# Side-chain replacements in a minibinder against a Leptolyngbya acyl-CoA thioesterase

The starting design was a 68-residue minibinder, modelled with its first strand lying alongside a strand of its target, an acyl-CoA thioesterase from an unclassified Leptolyngbya. All structures and binding effects described here were computed, not measured.

Target sequence: MKRIYHHEFVVPPEVVDGNGHVNNVAYVQWMQDVAIAHATHVGCTAATQTLGATWVARSHQITYLRPAFGGDRLRLSTWVTTLRKARSTRQYKFLRLCDDTVLSTGATDWVFVDAITHRPRSIPAAVSGCFELVSVAPDP

Starting binder sequence: SEDEASKYVFIKSLSFDNDTKTLTIYLYYLPGYNNPEIRKLFEKQLYKALKKLVKEKGIKPKLVPVSN

The two are predicted to dock like this:
Amino acid sequence: MKRIYHHEFVVPPEVVDGNGHVNNVAYVQWMQDVAIAHATHVGCTAATQTLGATWVARSHQITYLRPAFGGDRLRLSTWVTTLRKARSTRQYKFLRLCDDTVLSTGATDWVFVDAITHRPRSIPAAVSGCFELVSVAPDP
Amino acid sequence: SEDEASKYVFIKSLSFDNDTKTLTIYLYYLPGYNNPEIRKLFEKQLYKALKKLVKEKGIKPKLVPVSN
Repeated sequence: MKRIYHHEFVVPPEVVDGNGHVNNVAYVQWMQDVAIAHATHVGCTAATQTLGATWVARSHQITYLRPAFGGDRLRLSTWVTTLRKARSTRQYKFLRLCDDTVLSTGATDWVFVDAITHRPRSIPAAVSGCFELVSVAPDP
Repeated sequence: SEDEASKYVFIKSLSFDNDTKTLTIYLYYLPGYNNPEIRKLFEKQLYKALKKLVKEKGIKPKLVPVSN
């Protein structure tokens, strides 16, 4: 599907701190990994590379609603909300599967740039057409 | 390891700006626990956890307490 990408995983022990809590920074790495997986799955990665372009994260934001613990089974969902000019906004939701608790939500602002100069470029239709935009966060 | 402050202080959100390399950390203190002793303890724990990012990536942490 071009709309919403899901990745399910068990919280590994290496991201759990000495207090038994998941390291809050680990979430940002998971956000970046799932964004790349979604973009690759829908053909955006290949189209971007063919055009001599790449994507750069300008900013990340994540809000923590409930803690995650080692061994929790999570569904990380991601979707694109906007694609215009050289910019794209991507959103994320972390769900604990055992009780359908939303643990965290996040967003990344991406810039489409020339792969060599890193100057912003307008997003061509071959890239923007890979995604179906989502304006409302999906239900669990 | 020490987890006493984490019972009363939560990271509500993180915001990272790649242009300025600034990591803003929004801290929510439970009512009655936003005092200098708890702040110092939690900030020490948090800086320890961020040590690698600060040294290796040039990340500039900014701590912002939030009241709601």

Backbone hydrogen bonds paired binder Lys12, Leu14, Phe16 and Asn18 with target Tyr64, Ile62, His60 and Arg58, respectively. Binder Ile11, Leu14 and Phe16 added nonpolar packing along this seam, and binder Asp19 formed a salt bridge with target Arg58.

In each round, replacements were made in the template, meaning the best design so far. Residues belong to the binder unless assigned to the target.

## Round 1

Ser6 was changed to Ala, Leu14 to Ala and Leu50 to Glu. Only Leu14 had steady contacts, lying against target Asn24, Ile62 and Tyr64. The calculation strongly disfavored the variant, and it was dropped. No reliable binding pose emerged. Alanine may have left a cavity at the seam, although a charge at position 50 could also have disturbed the second helix.

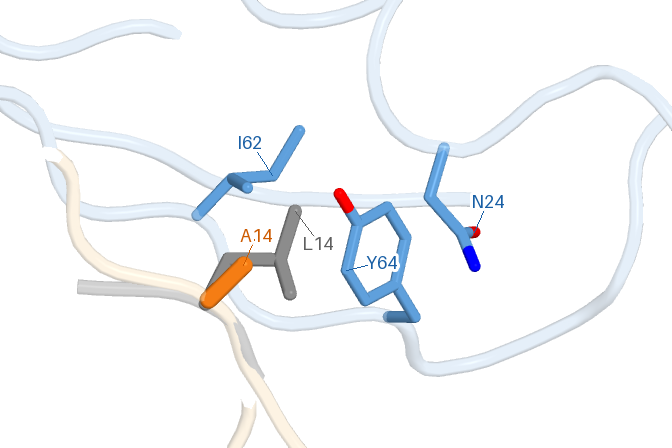
Leu14 to Ala is shown with the old side chain in gray, the new one in orange, and target Asn24, Ile62 and Tyr64 in blue. In every panel, a dashed line is a polar contact in that particular model; the description keeps to bonds found in a majority of the models.

## Round 2

The replacements were Ser1 to Gln, Glu2 to Leu, Leu14 to Val and Gln45 to Leu. Again, only Leu14 had consistently touched the target. The set was predicted to be severely damaging and was discarded. The binder could not be placed with confidence. Valine suits strands but may be too short to fill leucine's space, though its effect was not isolated.

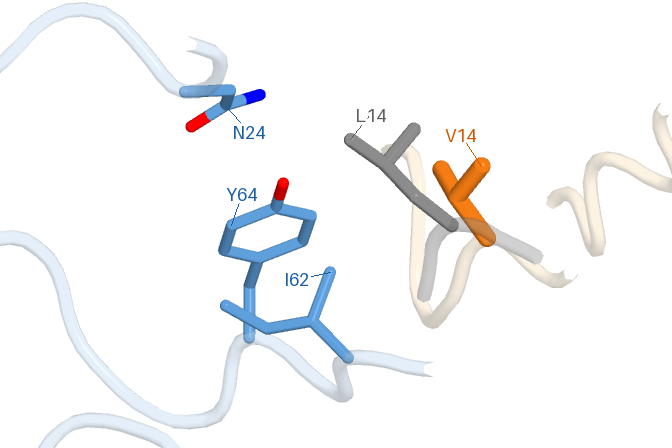
Leu14 to Val is shown beside target Asn24, Ile62 and Tyr64.

## Round 3

Phe16 to Leu was paired with Ala49 to Ser. Phe16 had rested against target His60, while Ala49 had no lasting contact. The pair was predicted to stabilize the complex and entered the template. Leu16 kept both the packing and the backbone bond with target His60, so an aromatic ring appeared unnecessary. Ser49 found no steady partner, and the contacts did not explain the gain.

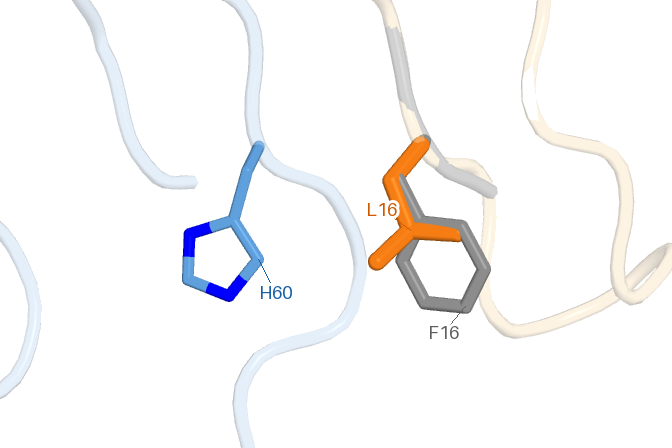
Phe16 to Leu is shown beside target His60.

## Round 4

Ile11 was changed to Val, Ser15 to Asn and Leu41 to Ala. Ile11 had packed against target Asn24 and Tyr64, Ser15 had grazed target His60 and Gln61, and Leu41 had no steady contact. The calculation favored this variant, which became the template. Each new residue reproduced its predecessor's contact pattern, leaving the source of the benefit unclear.

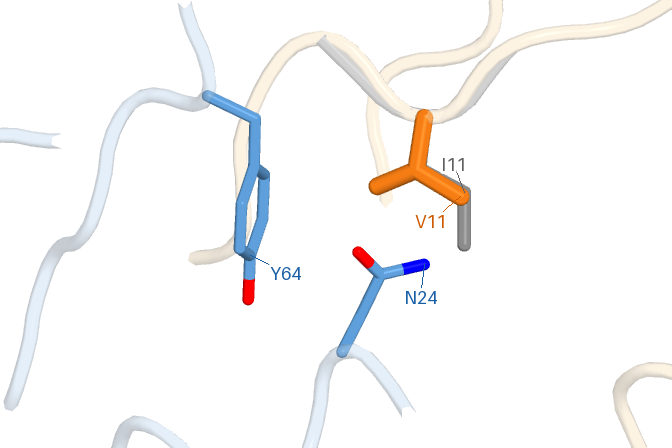
Ile11 to Val is shown with target Asn24 and Tyr64.

## Round 5

Leu46 to Met and Leu50 to Ala altered the second helix. Leu50 had brushed target Val25, whereas Leu46 had no persistent contact. Together they were predicted to destabilize the complex, and the template stood. Neither new residue engaged the target. Shortening residue 50 may have removed some nonpolar packing in this particular template.

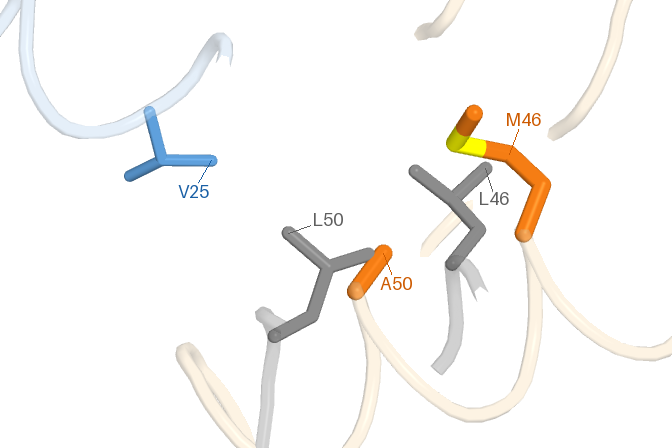
Leu50 to Ala and Leu46 to Met are shown with target Val25.

## Round 6

Lys12 was changed to Arg, Leu16 to Gly and Asp19 to Lys. Their respective target partners had been Tyr64, His60 and Arg58. The combination was predicted to be damaging and was not kept.

The backbone bonds survived, but Gly16 no longer packed against target His60, and Lys19 put a positive charge beside target Arg58. Asn15 gained contact with target Gln61, while Leu14 lost contact with target Val25. Charge repulsion and glycine's poor fit to strands were both plausible causes.

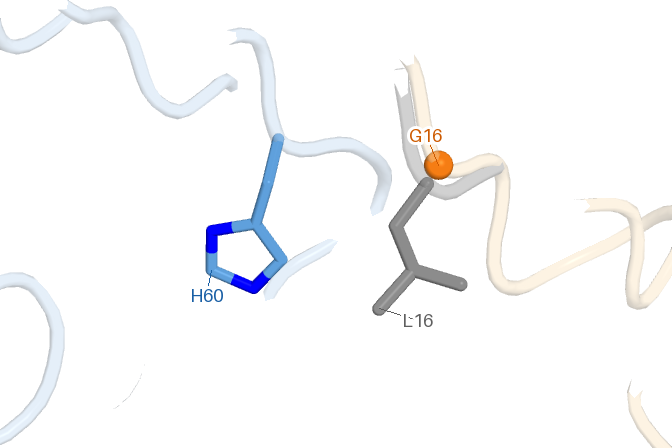
Leu16 to Gly is shown beside target His60.

## Round 7

Asp17 to Ser was combined with Leu50 to Ile. Both old residues had made only glancing contacts, Asp17 with target Arg58 and Ser59, and Leu50 with target Val25. The variant was strongly disfavored by the calculation and set aside. It yielded no dependable pose, which such light contacts did not explain. Lost attraction to target Arg58, or isoleucine's poorer fit to a helix, may have contributed.

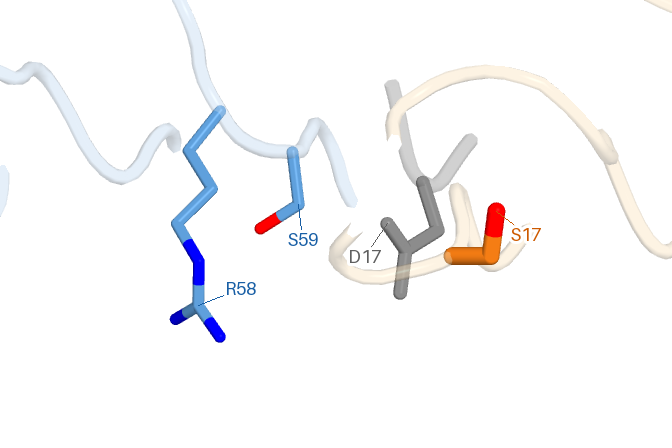
Asp17 to Ser is shown near target Arg58 and Ser59, with the variant laid onto the template's pose.

## Round 8

The replacements were Ser6 to Gly, Lys12 to Glu, Asp19 to Pro and Ser49 to Ala. The serines had skimmed target Asn19 and Asn23, respectively, Lys12 had bonded to the backbone of target Tyr64, and Asp19 had paired with target Arg58. The set was predicted to destabilize the complex, so the template was retained.

Glu12 kept the backbone bond, but the serines' light contacts disappeared. Pro19 touched target Arg58 without a salt bridge, a loss that probably contributed.

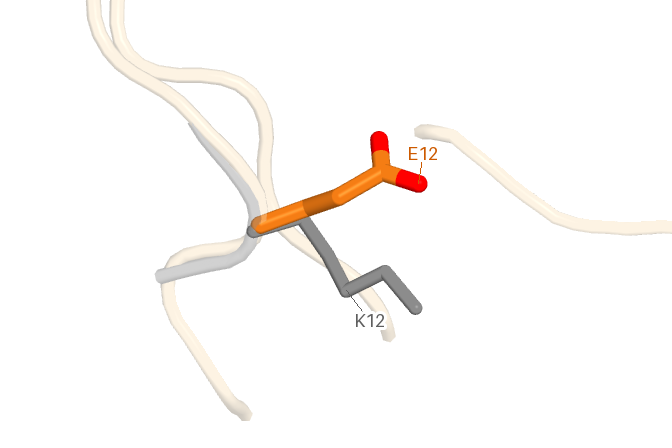
Lys12 to Glu is shown, with no target residue close enough to be drawn.

## Round 9

Val11 to Ala, Ser13 to Gln and Leu14 to Arg all fell in the first strand. Val11 and Leu14 had shared target Asn24 and Tyr64, Leu14 had also met target Val25 and Ile62, and Ser13 had lightly touched target residues Gln61 through Tyr64. Predicted to be severely damaging, the set was discarded. No credible pose remained, perhaps because a long, charged side chain did not suit leucine's largely nonpolar site.

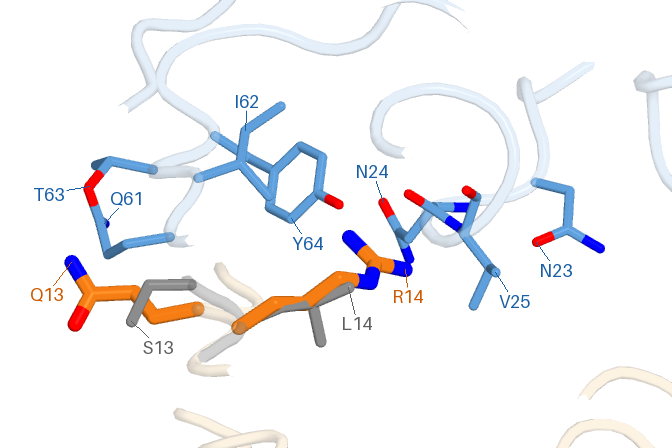
Leu14 to Arg and Ser13 to Gln are laid onto the template's pose, beside target Asn23 through Val25 and Gln61 through Tyr64.

## Round 10

Leu46 was changed to Met and Ser67 to Pro, neither having had a steady target contact. The pair was predicted to be tolerated without benefit, and the template stayed. The new residues also made no lasting contact. This suggested that methionine alone had not caused the decline in round 5.

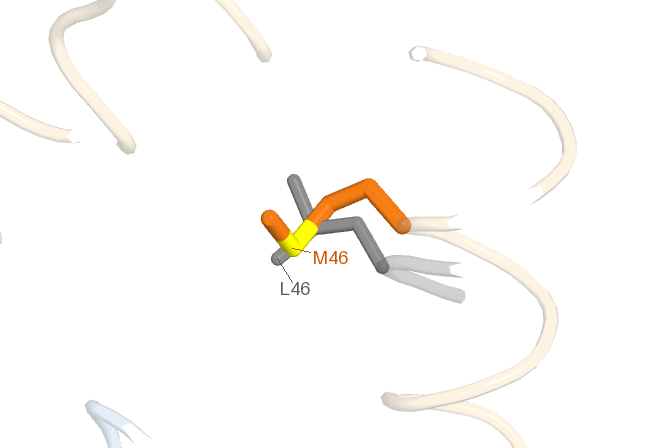
Leu46 to Met is shown, with no target residue near enough to be drawn.

## Round 11

Leu16 to Phe restored the original neighbor of target His60, and Asp19 to Glu lengthened the partner of target Arg58. The calculation was essentially indifferent, and neither replacement was kept. Phe16 preserved leucine's contacts, while Glu19 only grazed target Arg58. A steady salt bridge therefore seemed dispensable here, at least with a negative charge retained.

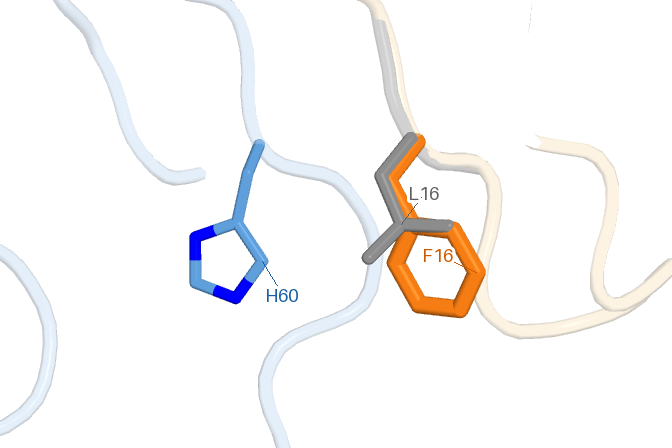
Leu16 to Phe is shown beside target His60.

## Round 12

Lys12 to Phe accompanied Leu53 to Trp. Lys12 had hydrogen-bonded to the backbone of target Tyr64, and Leu53 had leaned on target Val25. The pair was predicted to destabilize the complex greatly and was dropped. The binder had no well-defined placement. Tryptophan may have been too bulky beside target Val25, but an effect of Phe12 could not be excluded.

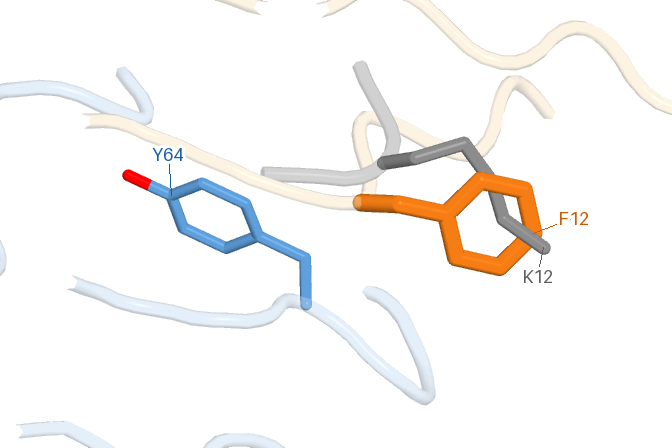
Lys12 to Phe is shown beside target Tyr64.

## Round 13

Leu27 was changed to Ala, Glu37 to Lys, Leu50 to Ala and Lys62 to Val. Only Leu50 had reached the target, faintly, at Val25. The combination was predicted to be advantageous and became the template.

Ala50 packed against target Val25 and Gln29. Elsewhere, Asp3 gained a hydrogen bond to target Asn19, and Ser6 gained bonds to target Asp17 and His21. Because Ala50 had been part of a disfavored variant in round 5, its value probably depended on context. The accompanying replacements may have let the helices settle differently against the target.

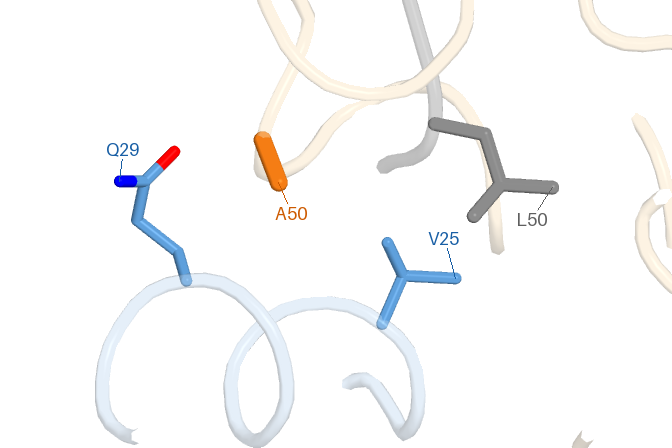
Leu50 to Ala is shown with target Val25 and Gln29, with the old binder laid onto the new pose.

## Round 14

The replacements were Leu14 to Asp, Leu16 to Lys, Asp17 to Ser and Phe42 to Asp. Leu14 had nestled among target Asn24, Val25, Ile62 and Tyr64, and Leu16 against target His60. Asp17 had grazed target Arg58 and Ser59, and Phe42 target Asn24. The calculation heavily disfavored the variant, which was discarded. No trustworthy pose was found, plausibly because burying charges in place of the leucines would cost them their contact with water.

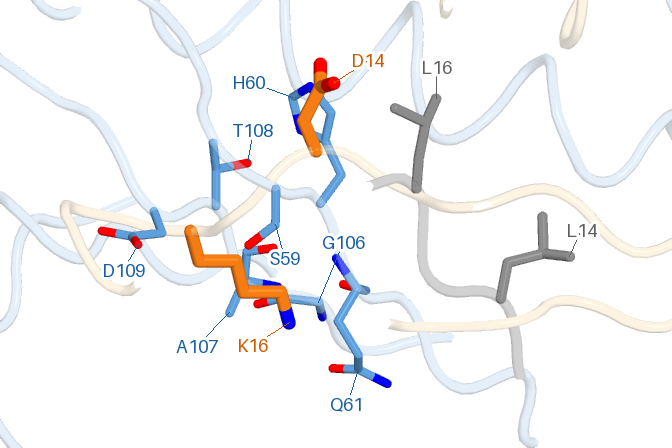
Leu14 to Asp and Leu16 to Lys are laid onto the template's pose, near target Ser59 through Gln61 and Gly106 through Asp109.

## Round 15

Leu46 was changed to Met, Lys55 to Glu and Pro65 to Phe. In this template, Leu46 had made a backbone hydrogen bond to target Asn23 and packed against target Asn24 and Val25, while the other two lacked steady contacts. The set was predicted to be roughly neutral and was not adopted.

Met46 lost those contacts, Ser6 lost its bonds to target Asp17 and His21, and Lys7 left target Asn19. Leu53 gained packing against target Val25, which may have compensated.

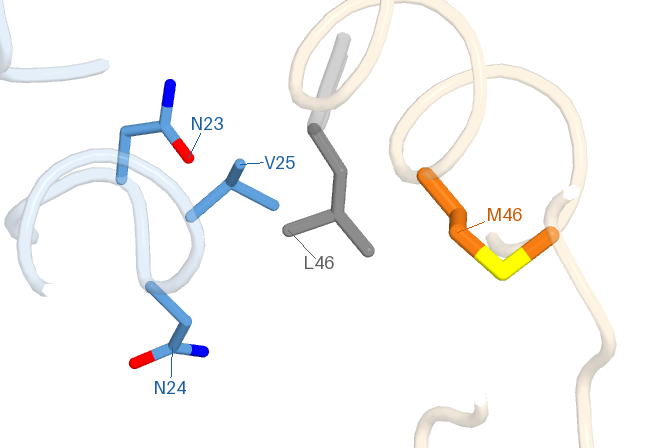
Leu46 to Met is shown with target Asn23, Asn24 and Val25.

## Round 16

Glu4 to Tyr, Asn18 to Lys and Leu46 to Arg were made together. Glu4 had brushed target Asn19, Asn18 had bonded to the backbone of target Ala57 and Arg58, and Leu46 had contacted target Asn23 through Val25. These replacements were predicted to be tolerated, with no clear gain, and the template stood.

Tyr4 had no steady partner. Lys18 kept the backbone bond to target Arg58 and reached target Gln32, while Arg46 formed a salt bridge with target Asp17 and a hydrogen bond with target Asn24. Ser49 and Leu53 gained contacts as Ser6, Leu14 and Gln45 lost some, so the new polar interactions may simply have offset the losses.

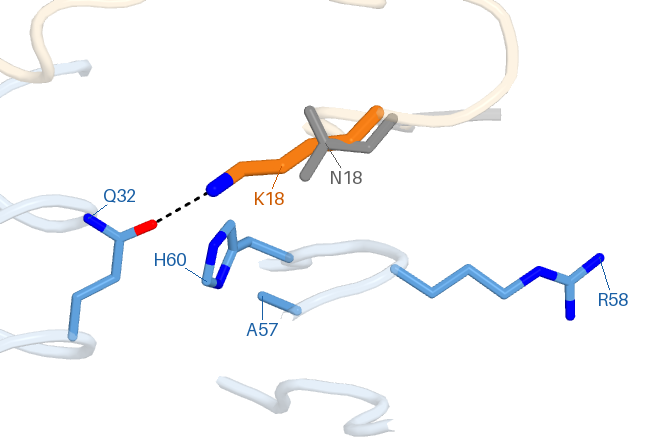
Asn18 to Lys is shown among target Gln32, Ala57, Arg58 and His60.

## Round 17

Asn34 was changed to Glu, Leu46 to Met and Val54 to Ile. Asn34 had no steady contact, Leu46 had met target Asn23 through Val25, and Val54 had just reached target Val25. The set was predicted to stabilize the complex and was kept.

Ile54 packed against target Val25, Val28, Gln29 and Gln32, Met46 retained only target Val25, and Glu34 stayed free. Ser49 and Leu53 gained contacts, while the hydrogen bonds acquired in round 13 were lost. Since Met46 had accompanied no earlier gain, isoleucine's greater reach along the target helix was a likely contributor, though it was not tested alone.

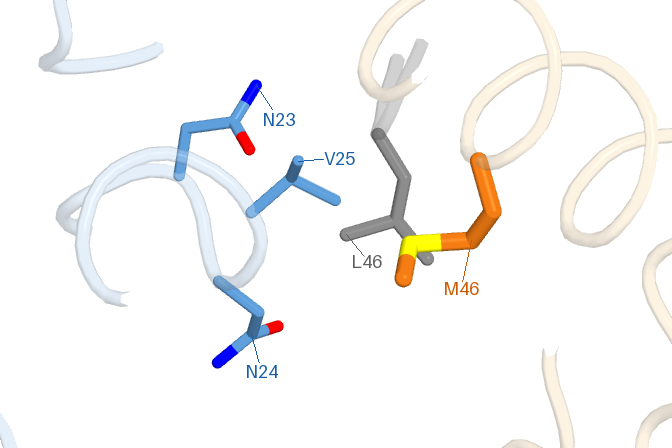
Leu46 to Met is shown beside target Asn23, Asn24 and Val25.

## The final design and what the target favored

The round 17 variant was the best overall, carrying the replacements from rounds 3, 4, 13 and 17. The calculation favored it far above the starting design and modelled its interface with confidence.

Final binder sequence: SEDEASKYVFVKSLNLDNDTKTLTIYAYYLPGYENPKIRKAFEKQMYKSAKKLIKEKGIKPVLVPVSN

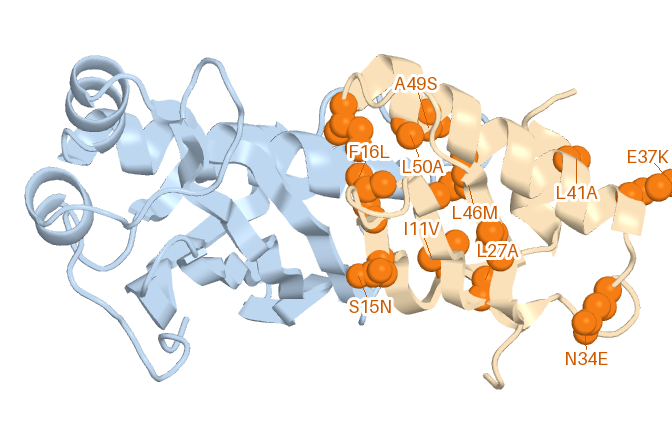
The final complex is shown with the target in pale blue, the binder in pale orange, and side chains that differ from the start as orange spheres.

The predictions favored a binder strand whose positions 12, 14, 16 and 18 paired with the backbone of target Tyr64, Ile62, His60 and Arg58. The favored designs had valine at 11, leucine at 14 and leucine at 16, where phenylalanine also fitted. An acidic residue at 19 suited target Arg58. They also presented a second surface around target Val25, with nonpolar side chains at 46, 53 and 54 and Ser49 hydrogen-bonding to target Asn23. At the periphery, Ser6 and Lys7 met target Asn19.

Every variant that shortened or charged position 14 was strongly disfavored. The predictions also weighed against variants with glycine or lysine at 16, serine at 17, lysine or proline at 19, glutamate or isoleucine at 50, or tryptophan at 53, although each came with other replacements. Overall, they favored preserving the paired strand and its nonpolar side chains while extending aliphatic packing along the target helix from Val25 to Gln32.